Editing a minibinder against a fish immunoglobulin V-set domain

Target, an immunoglobulin V-set domain-containing protein from Percomorphaceae, or possibly one domain of it: LKCMYLFFAFFFLSLQLKCDRTQITVHVGGEFVLCCTYNTDNFLFSKKYWCRGSSHRTCEVLADSETKTRQRWTVADATRRGLFIKVTGLRFEDAGMYWVGIDKIYADVMTSVEVVVTEGMIKYVSVLFGHGVDNCESGAAPGIFGWGS

Starting binder, 88 residues: NSDSSESTIGLSFPERMRAKRKRLKRIKKNSKRMIKQGLKGKKGASPEAQAEYAYLLRRLSYLLQRLEANPGDRATAEELADTYRRAQ

Backbone model:
């Protein structure tokens, strides 16, 4: 009974907020777009944010969906089309743990993402794997901040 | 956008928790004020906008009543916050 309860809790938590990757590898000077989906029945109007730190309790909020773009960080909430995090101009010091969060009155909904930054000496690998998306499920580029800009 | 004026950028976890409690108190207070004002708060808006606003005010009143009856109802508190943002 207790094992089934924990299994259901893990299953329901994954349905609330899910990102397309738990680890992002990017070269120095590069950029990425992280695609996440969330339960729009519950969180449509909640503020979403991008937070840096080893623990969800101590992480530093870098940008949110209300300010949208702050410095090199963009948080774009396209509701049913997805929640998009764009980071540009990656540096070696950007490597580490990050969190995508949904602001609530009580406990926030959060999921972790590790960012790995590599040497920018070989670009052909990124060309082979690069692709724009319009939403997390369709594979199209996000319309809010556009691909490549 | 009074509920978005509380930036979390640079805040510690305890500071973020305190900000959340303050936000809920402000939402309750502002919701009661909006209900008392009624459609005067949307004077000059289209009939469709006024009808939607009237619906949201009724919803706010209902959710406040439920929360008063059960202050620990976190789901109702979250729904109140969502309805409040829709009414802004």

The site lay mostly on target loops. One carried D103, K104, I105, Y106 and D108, offering acidic groups, exposed backbone and hydrophobic side chains. Others supplied F45, K47, R57, E66 and R70, beside strand residues Y49 and V61. The binder approached with its N-terminal loop and helices 1 and 3. All structures and outcomes here were computed, and no affinity measurement supports them.

1. For the binder carrying F13M, L24Q and I27L, predicted association was strongly disfavored relative to the starting design. Binder F13 had packed against target R57 and L24 against target I105, which I27 only grazed. No reliable pose emerged. Placing polar glutamine against isoleucine may have been costly, but the three edits could not be separated, and all were discarded.

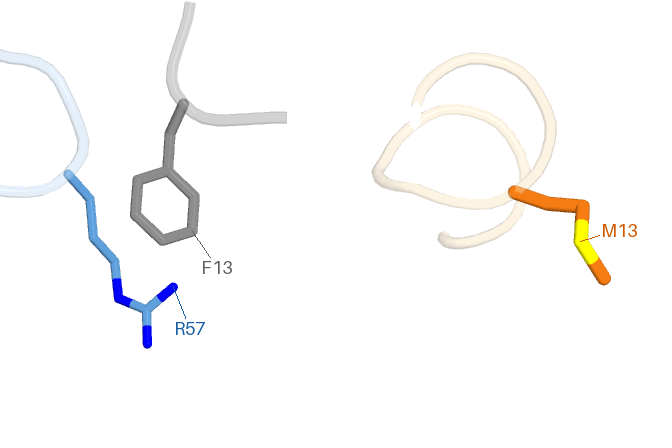
F13M near target R57, with the variant laid onto the earlier pose, the old side chain gray, the new one orange and target residues blue. Here and below, any dashes link polar atoms that lie close in one sampled model; the text follows the consensus of the predictions, so the two can differ.

2. With S4G, F13N and R23M, the binder was predicted to bind about as before. Binder R23 had formed a salt bridge with target D103 and a hydrogen bond to the K104 backbone; methionine instead packed on target I105. N13 kept little contact with target R57, G4 made no lasting contact, and the pose shifted. New hydrophobic packing may have offset the losses. The starting design was retained.

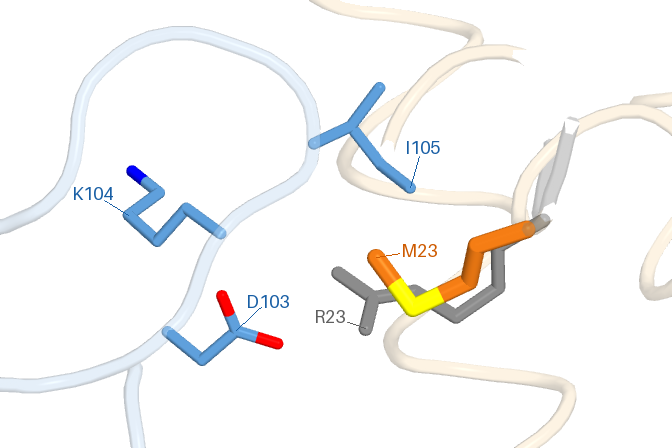
R23M beside target D103, K104 and I105.

3. The prediction placed E6I, F13D and R85K roughly level with the best design so far. Binder K85 preserved arginine's packing and backbone hydrogen bond at target F45, but not its salt bridge to E66. D13 bonded to target R57 backbone to backbone. In a shifted pose, I6 left target K47 for W99 and S112. These exchanges brought no net advantage and were not kept.

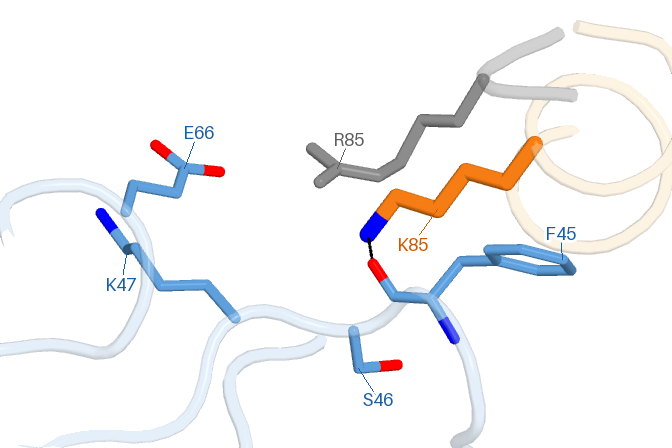
R85K with target F45, S46, K47 and E66.

4. Variant K20R, R74I, A81M was modelled as a severely compromised binder, with no dependable pose, and was dropped. Binder K20 had bridged target D103 and D108 while bonding to the K104 backbone. Arginine preserves the charge, but its broad end may not fit where lysine's compact one did. Methionine could also have crowded target I105, against which A81 had packed, and R74I altered the contact with target Y106.

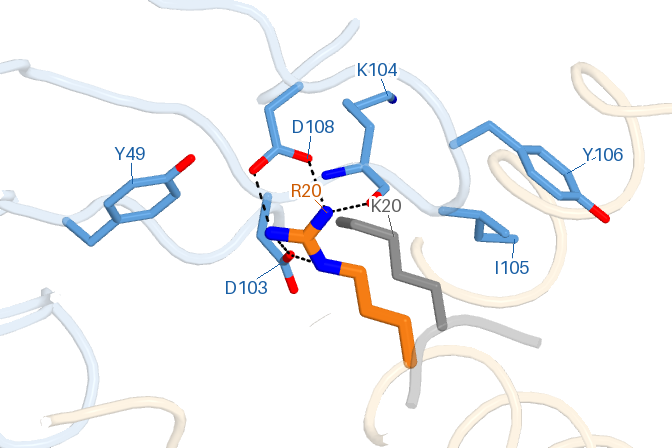
K20R among target Y49, D103, K104, I105, Y106 and D108.

5. According to the model, R16L, L24I and E78I left the binder binding far less tightly, and they were rejected. Binder R16 had hydrogen bonded to the backbone of target H56 and C59, and E78 to that of I105 and Y106. Hydrocarbon side chains cannot make such bonds, which plausibly explains why no convincing pose formed. L24I also reshaped a side chain resting on target I105.

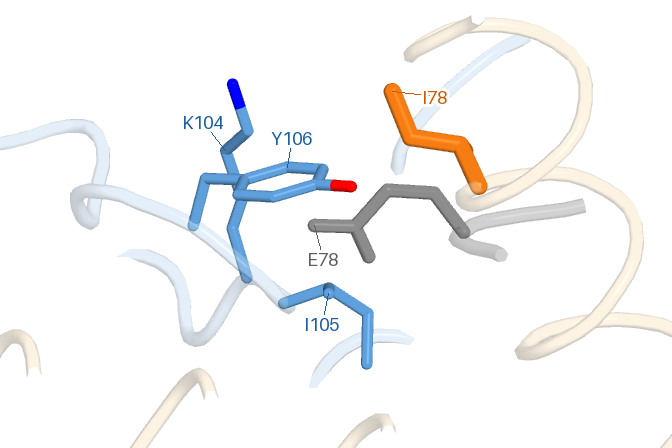
E78I beside target K104, I105 and Y106.

6. The predicted outcome of T8F and R23W was a gain in binding. Binder T8 had only brushed target K47 and V61, whereas phenylalanine packed against Y49, V61 and D103. W23 gave up arginine's polar bonds to rest on target I105, and binder S4 and S5 gained hydrogen bonds to target E66 and K47. The large rings probably covered surface that had been poorly used, though neither was tested alone. This became the best design so far.

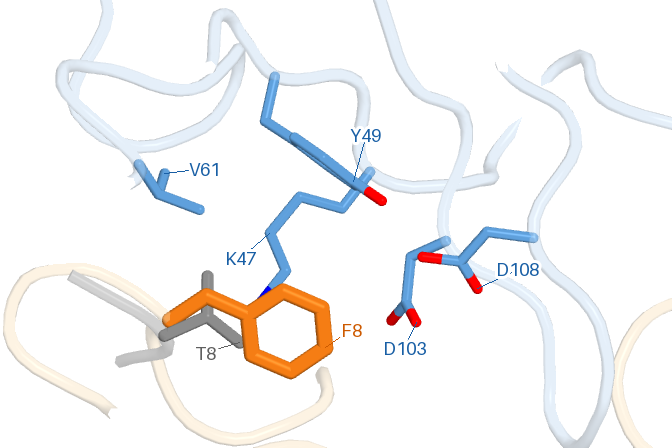
T8F with target K47, Y49, V61, D103 and D108.

7. For the binder carrying I9V, L24R and D82N, predicted association was disfavored relative to the new best design. The smaller V9 still touched target R70 but exchanged V61 for A63. R24 packed on target I105 and Y106 and bonded to the I105 backbone, while N82 bonded to the N42 backbone. Binder S4 and R86 lost hydrogen bonds to target E66 and D41. This mixture did not clearly explain the decline, and the edits were set aside.

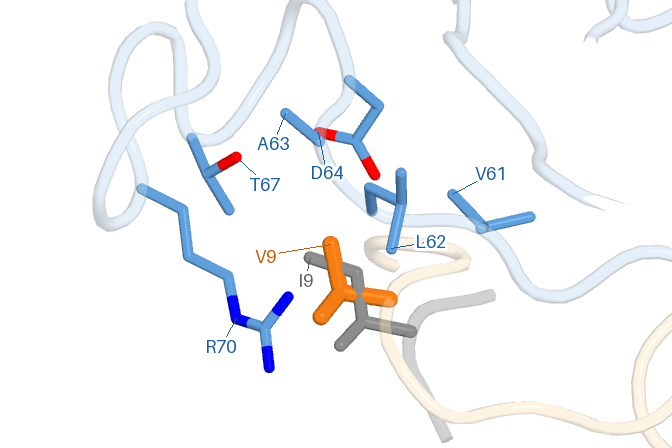
I9V near target V61, A63 and R70.

8. With K20I, L24A and D82E, the binder was expected to bind much less readily, and no trustworthy pose was found. Isoleucine removed the charge that had paired binder K20 with target D103 and D108, and alanine shortened the side chain covering target I105. Either loss seemed more consequential than lengthening D82, which had scarcely reached target N42. None was kept.

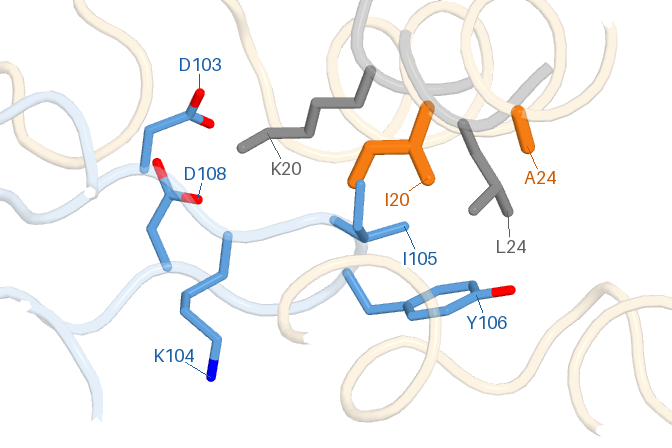
K20I and L24A near target D103, I105 and D108, with the variant laid onto the earlier pose.

9. The prediction placed A77V, R85F and R86E far below the best design so far, without a settled pose. Both binder arginines had packed on target F45, and R86 had bonded to the D41 backbone. Glutamate cannot donate that bond and might be repelled by the aspartate. Valine also added bulk where binder A77 met target Y106. These edits were discarded.

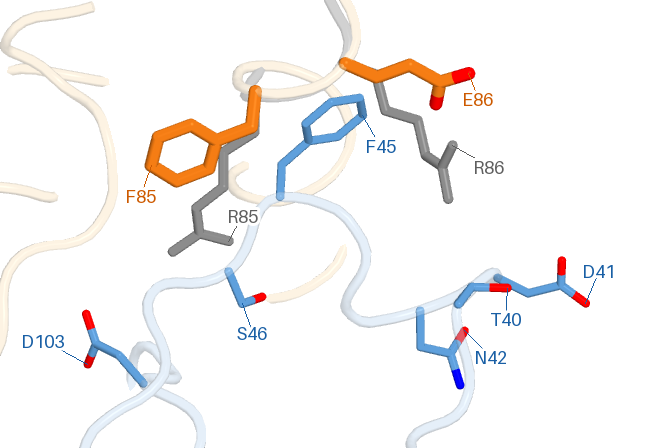
R85F and R86E near target D41, N42, F45 and S46, with the variant laid onto the earlier pose.

10. Variant F8D, Y62F, A81V was modelled as a weaker binder and was not retained. Binder D8 gained a salt bridge to target K47 and still touched V61, but lost the packing on Y49 and brought negative charge close to D103. V81 still met target I105, and position 62 remained off the interface. The salt bridge apparently did not repay the lost ring and the repulsion, although the other edits may have contributed.

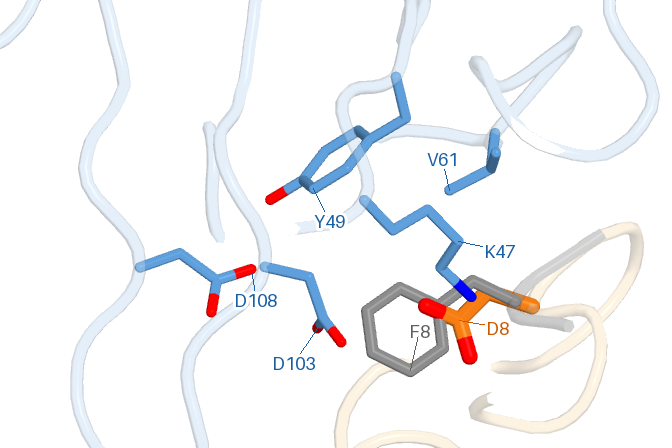
F8D with target K47, Y49, V61, D103 and D108.

11. According to the model, E6S, F13I and R74E left the binder binding much less tightly, so they were dropped. Yet S6 kept the backbone bond to target K47, I13 packed on R57 and T58, and E74 still lay against Y106. Binder R16 and R86 did lose bonds to the target backbone at R57 and D41, but the contacts hardly explained so large a fall.

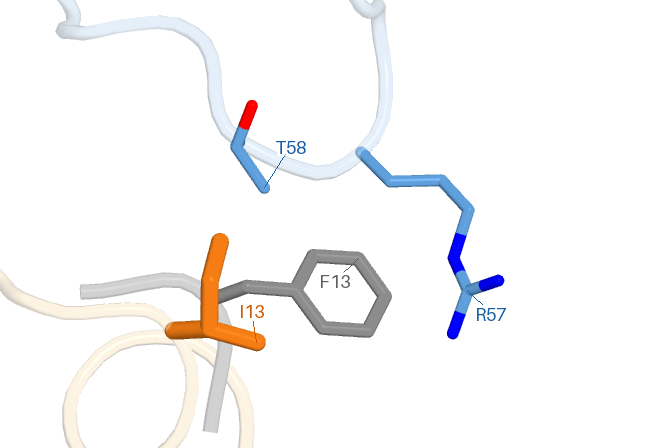
F13I beside target R57 and T58.

12. The predicted outcome of R16K and E78A was a large loss of binding, with no credible pose. Binder R16 had bonded to the backbone of target R57 and C59, a span that lysine's single amino group may not cover. Alanine removed both the packing and the hydrogen bonds of E78 along the target's K104–Y106 stretch. As in trial 5, these positions changed together, leaving their shares unknown. Both original residues stayed.

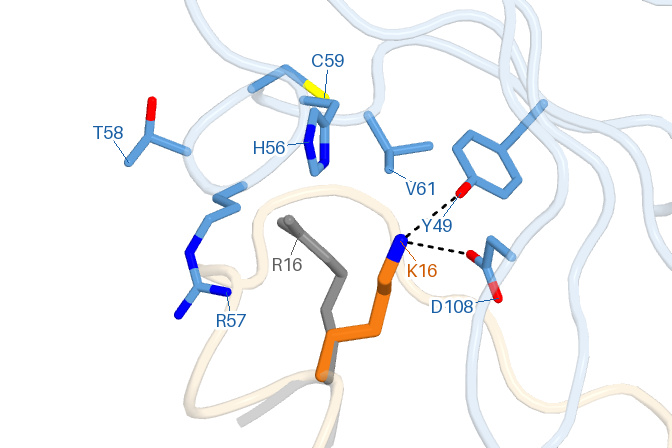
R16K with target Y49, H56, R57, C59, V61 and D108.

13. For the binder carrying S4A, L24F and R74A, predicted association was strongly disfavored. A4 lost serine's hydrogen bond to target E66, while F24 and A74 still touched target I105 and Y106, respectively. Binder S5 lost bonds to target K47 and D103, and R16 lost one to R57. Changing side-chain size on the I105–Y106 surface may have disturbed the wider fit. The variant was rejected.

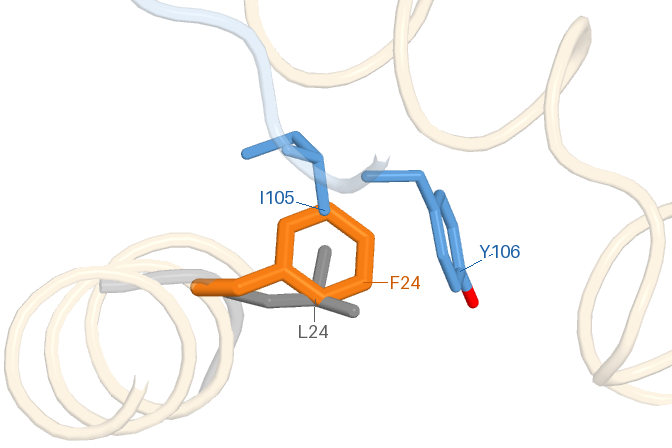
L24F beside target I105 and Y106.

14. With E6R and E78V, the binder was expected to bind far less readily; it had no reliable pose and was discarded. Binder E6 had bonded to target K47 through backbone, but arginine would bring like charge near that lysine. Valine, like isoleucine and alanine before it, could not reproduce the bonds from E78 to the backbone of target I105 and Y106. The repetition pointed toward E78 without isolating it.

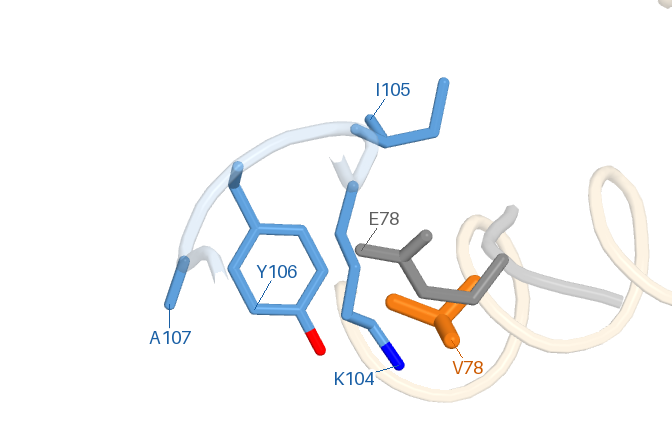
E78V with target K104, I105, Y106 and A107.

15. The prediction placed F8G and I27Q well below the best design so far, and the pose became uncertain. Glycine removed the binder ring that had packed on target Y49, V61 and D103, and probably loosened the loop. I27 had only skimmed target I105, so the ring was the likelier major loss, consistent with trial 10. Neither edit was kept.

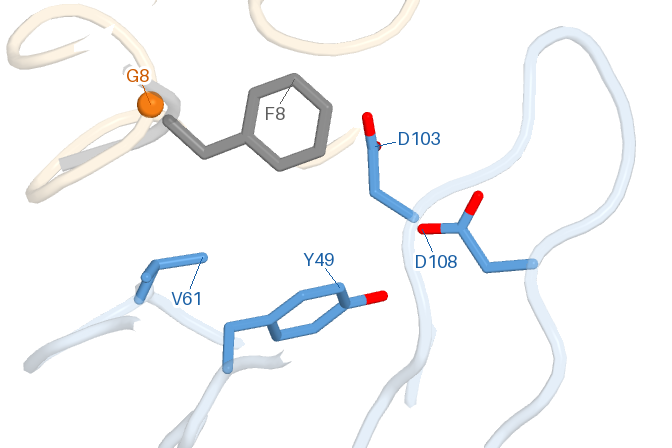
F8G near target Y49, V61, D103 and D108.

16. Variant S4R, F13Y, D82N was modelled as an improved binder. R4 packed on target E66 in place of serine's hydrogen bond, Y13 preserved aromatic packing on R57, and N82 bonded to the N42 backbone, which aspartate had barely approached. Binder W23 lost its packing on target I105, and S5 a bond to K47. Since D82N had also appeared in the weaker variant of trial 7, its bond did not guarantee a gain. All three edits were carried forward.

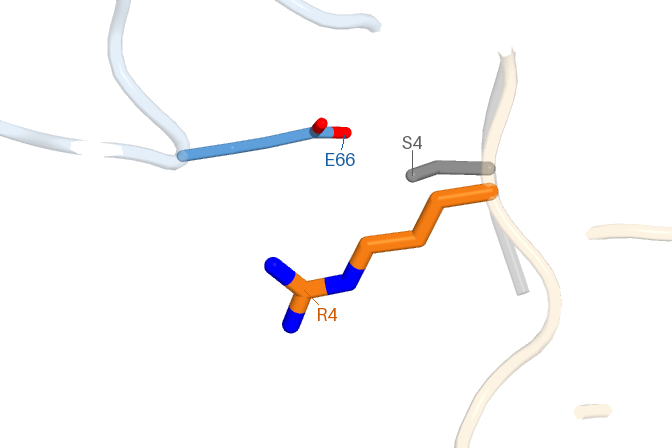
S4R beside target E66.

17. According to the model, K25P, K43Q and A81G left the binder binding more tightly. Binder positions 25 and 43 made no lasting target contact before or after, and G81 barely reached target I105. Elsewhere, binder G10 and L11 formed backbone-to-backbone bonds with target V61 and I9 packed on A63, while R4 and S5 lost contacts. Proline and glycine both tend to destabilize helices and may have let the binder settle differently, but the cause was unresolved. The edits were kept.

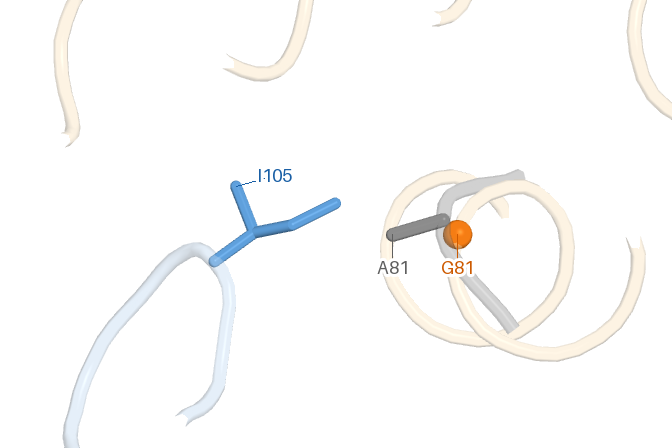
A81G beside target I105.

The design from trial 17 was the best overall, with a confidently modelled interface and predicted binding far better than at the start. It carried S4R, T8F, F13Y, R23W, K25P, K43Q, A81G and D82N.

Final binder: NSDRSESFIGLSYPERMRAKRKWLPRIKKNSKRMIKQGLKGKQGASPEAQAEYAYLLRRLSYLLQRLEANPGDRATAEELGNTYRRAQ

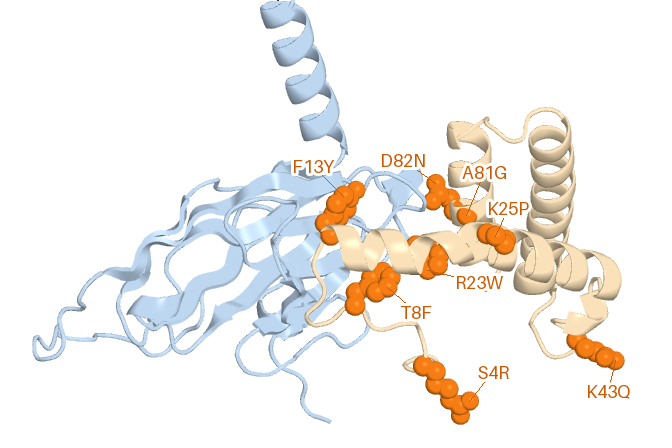
The final complex, with the target pale blue, the binder pale orange and side chains that differ from the start shown as orange spheres.

Because edits always came in groups, preferences at single positions remain inferences. The predictions favored a binder that gripped the target's D103–D108 loop with both polar and hydrophobic groups. The polar grip came from binder K20, paired with target D103 and D108, from E78, bonded to the backbone of I105 and Y106, and from R16, which finally engaged Y49, V61 and D108. Around these, binder W23, L24 and I27 covered target I105, while M17, R74 and A77 packed on Y106.

Beyond that loop, the predictions favored aromatic rings at binder positions 8 and 13, the latter lying against target H56, R57, D108 and M110, and a binder backbone at 10 and 11 able to pair with target V61. Long basic side chains at binder 85 and 86 suited target F45, and N82 reached the N42 backbone. They argued against replacing binder R16, K20, L24, R74 or E78, since every variant that did so fared worse, even with similar side chains. They also disfavored an acid or glycine at position 8 and added bulk at position 81, next to target I105.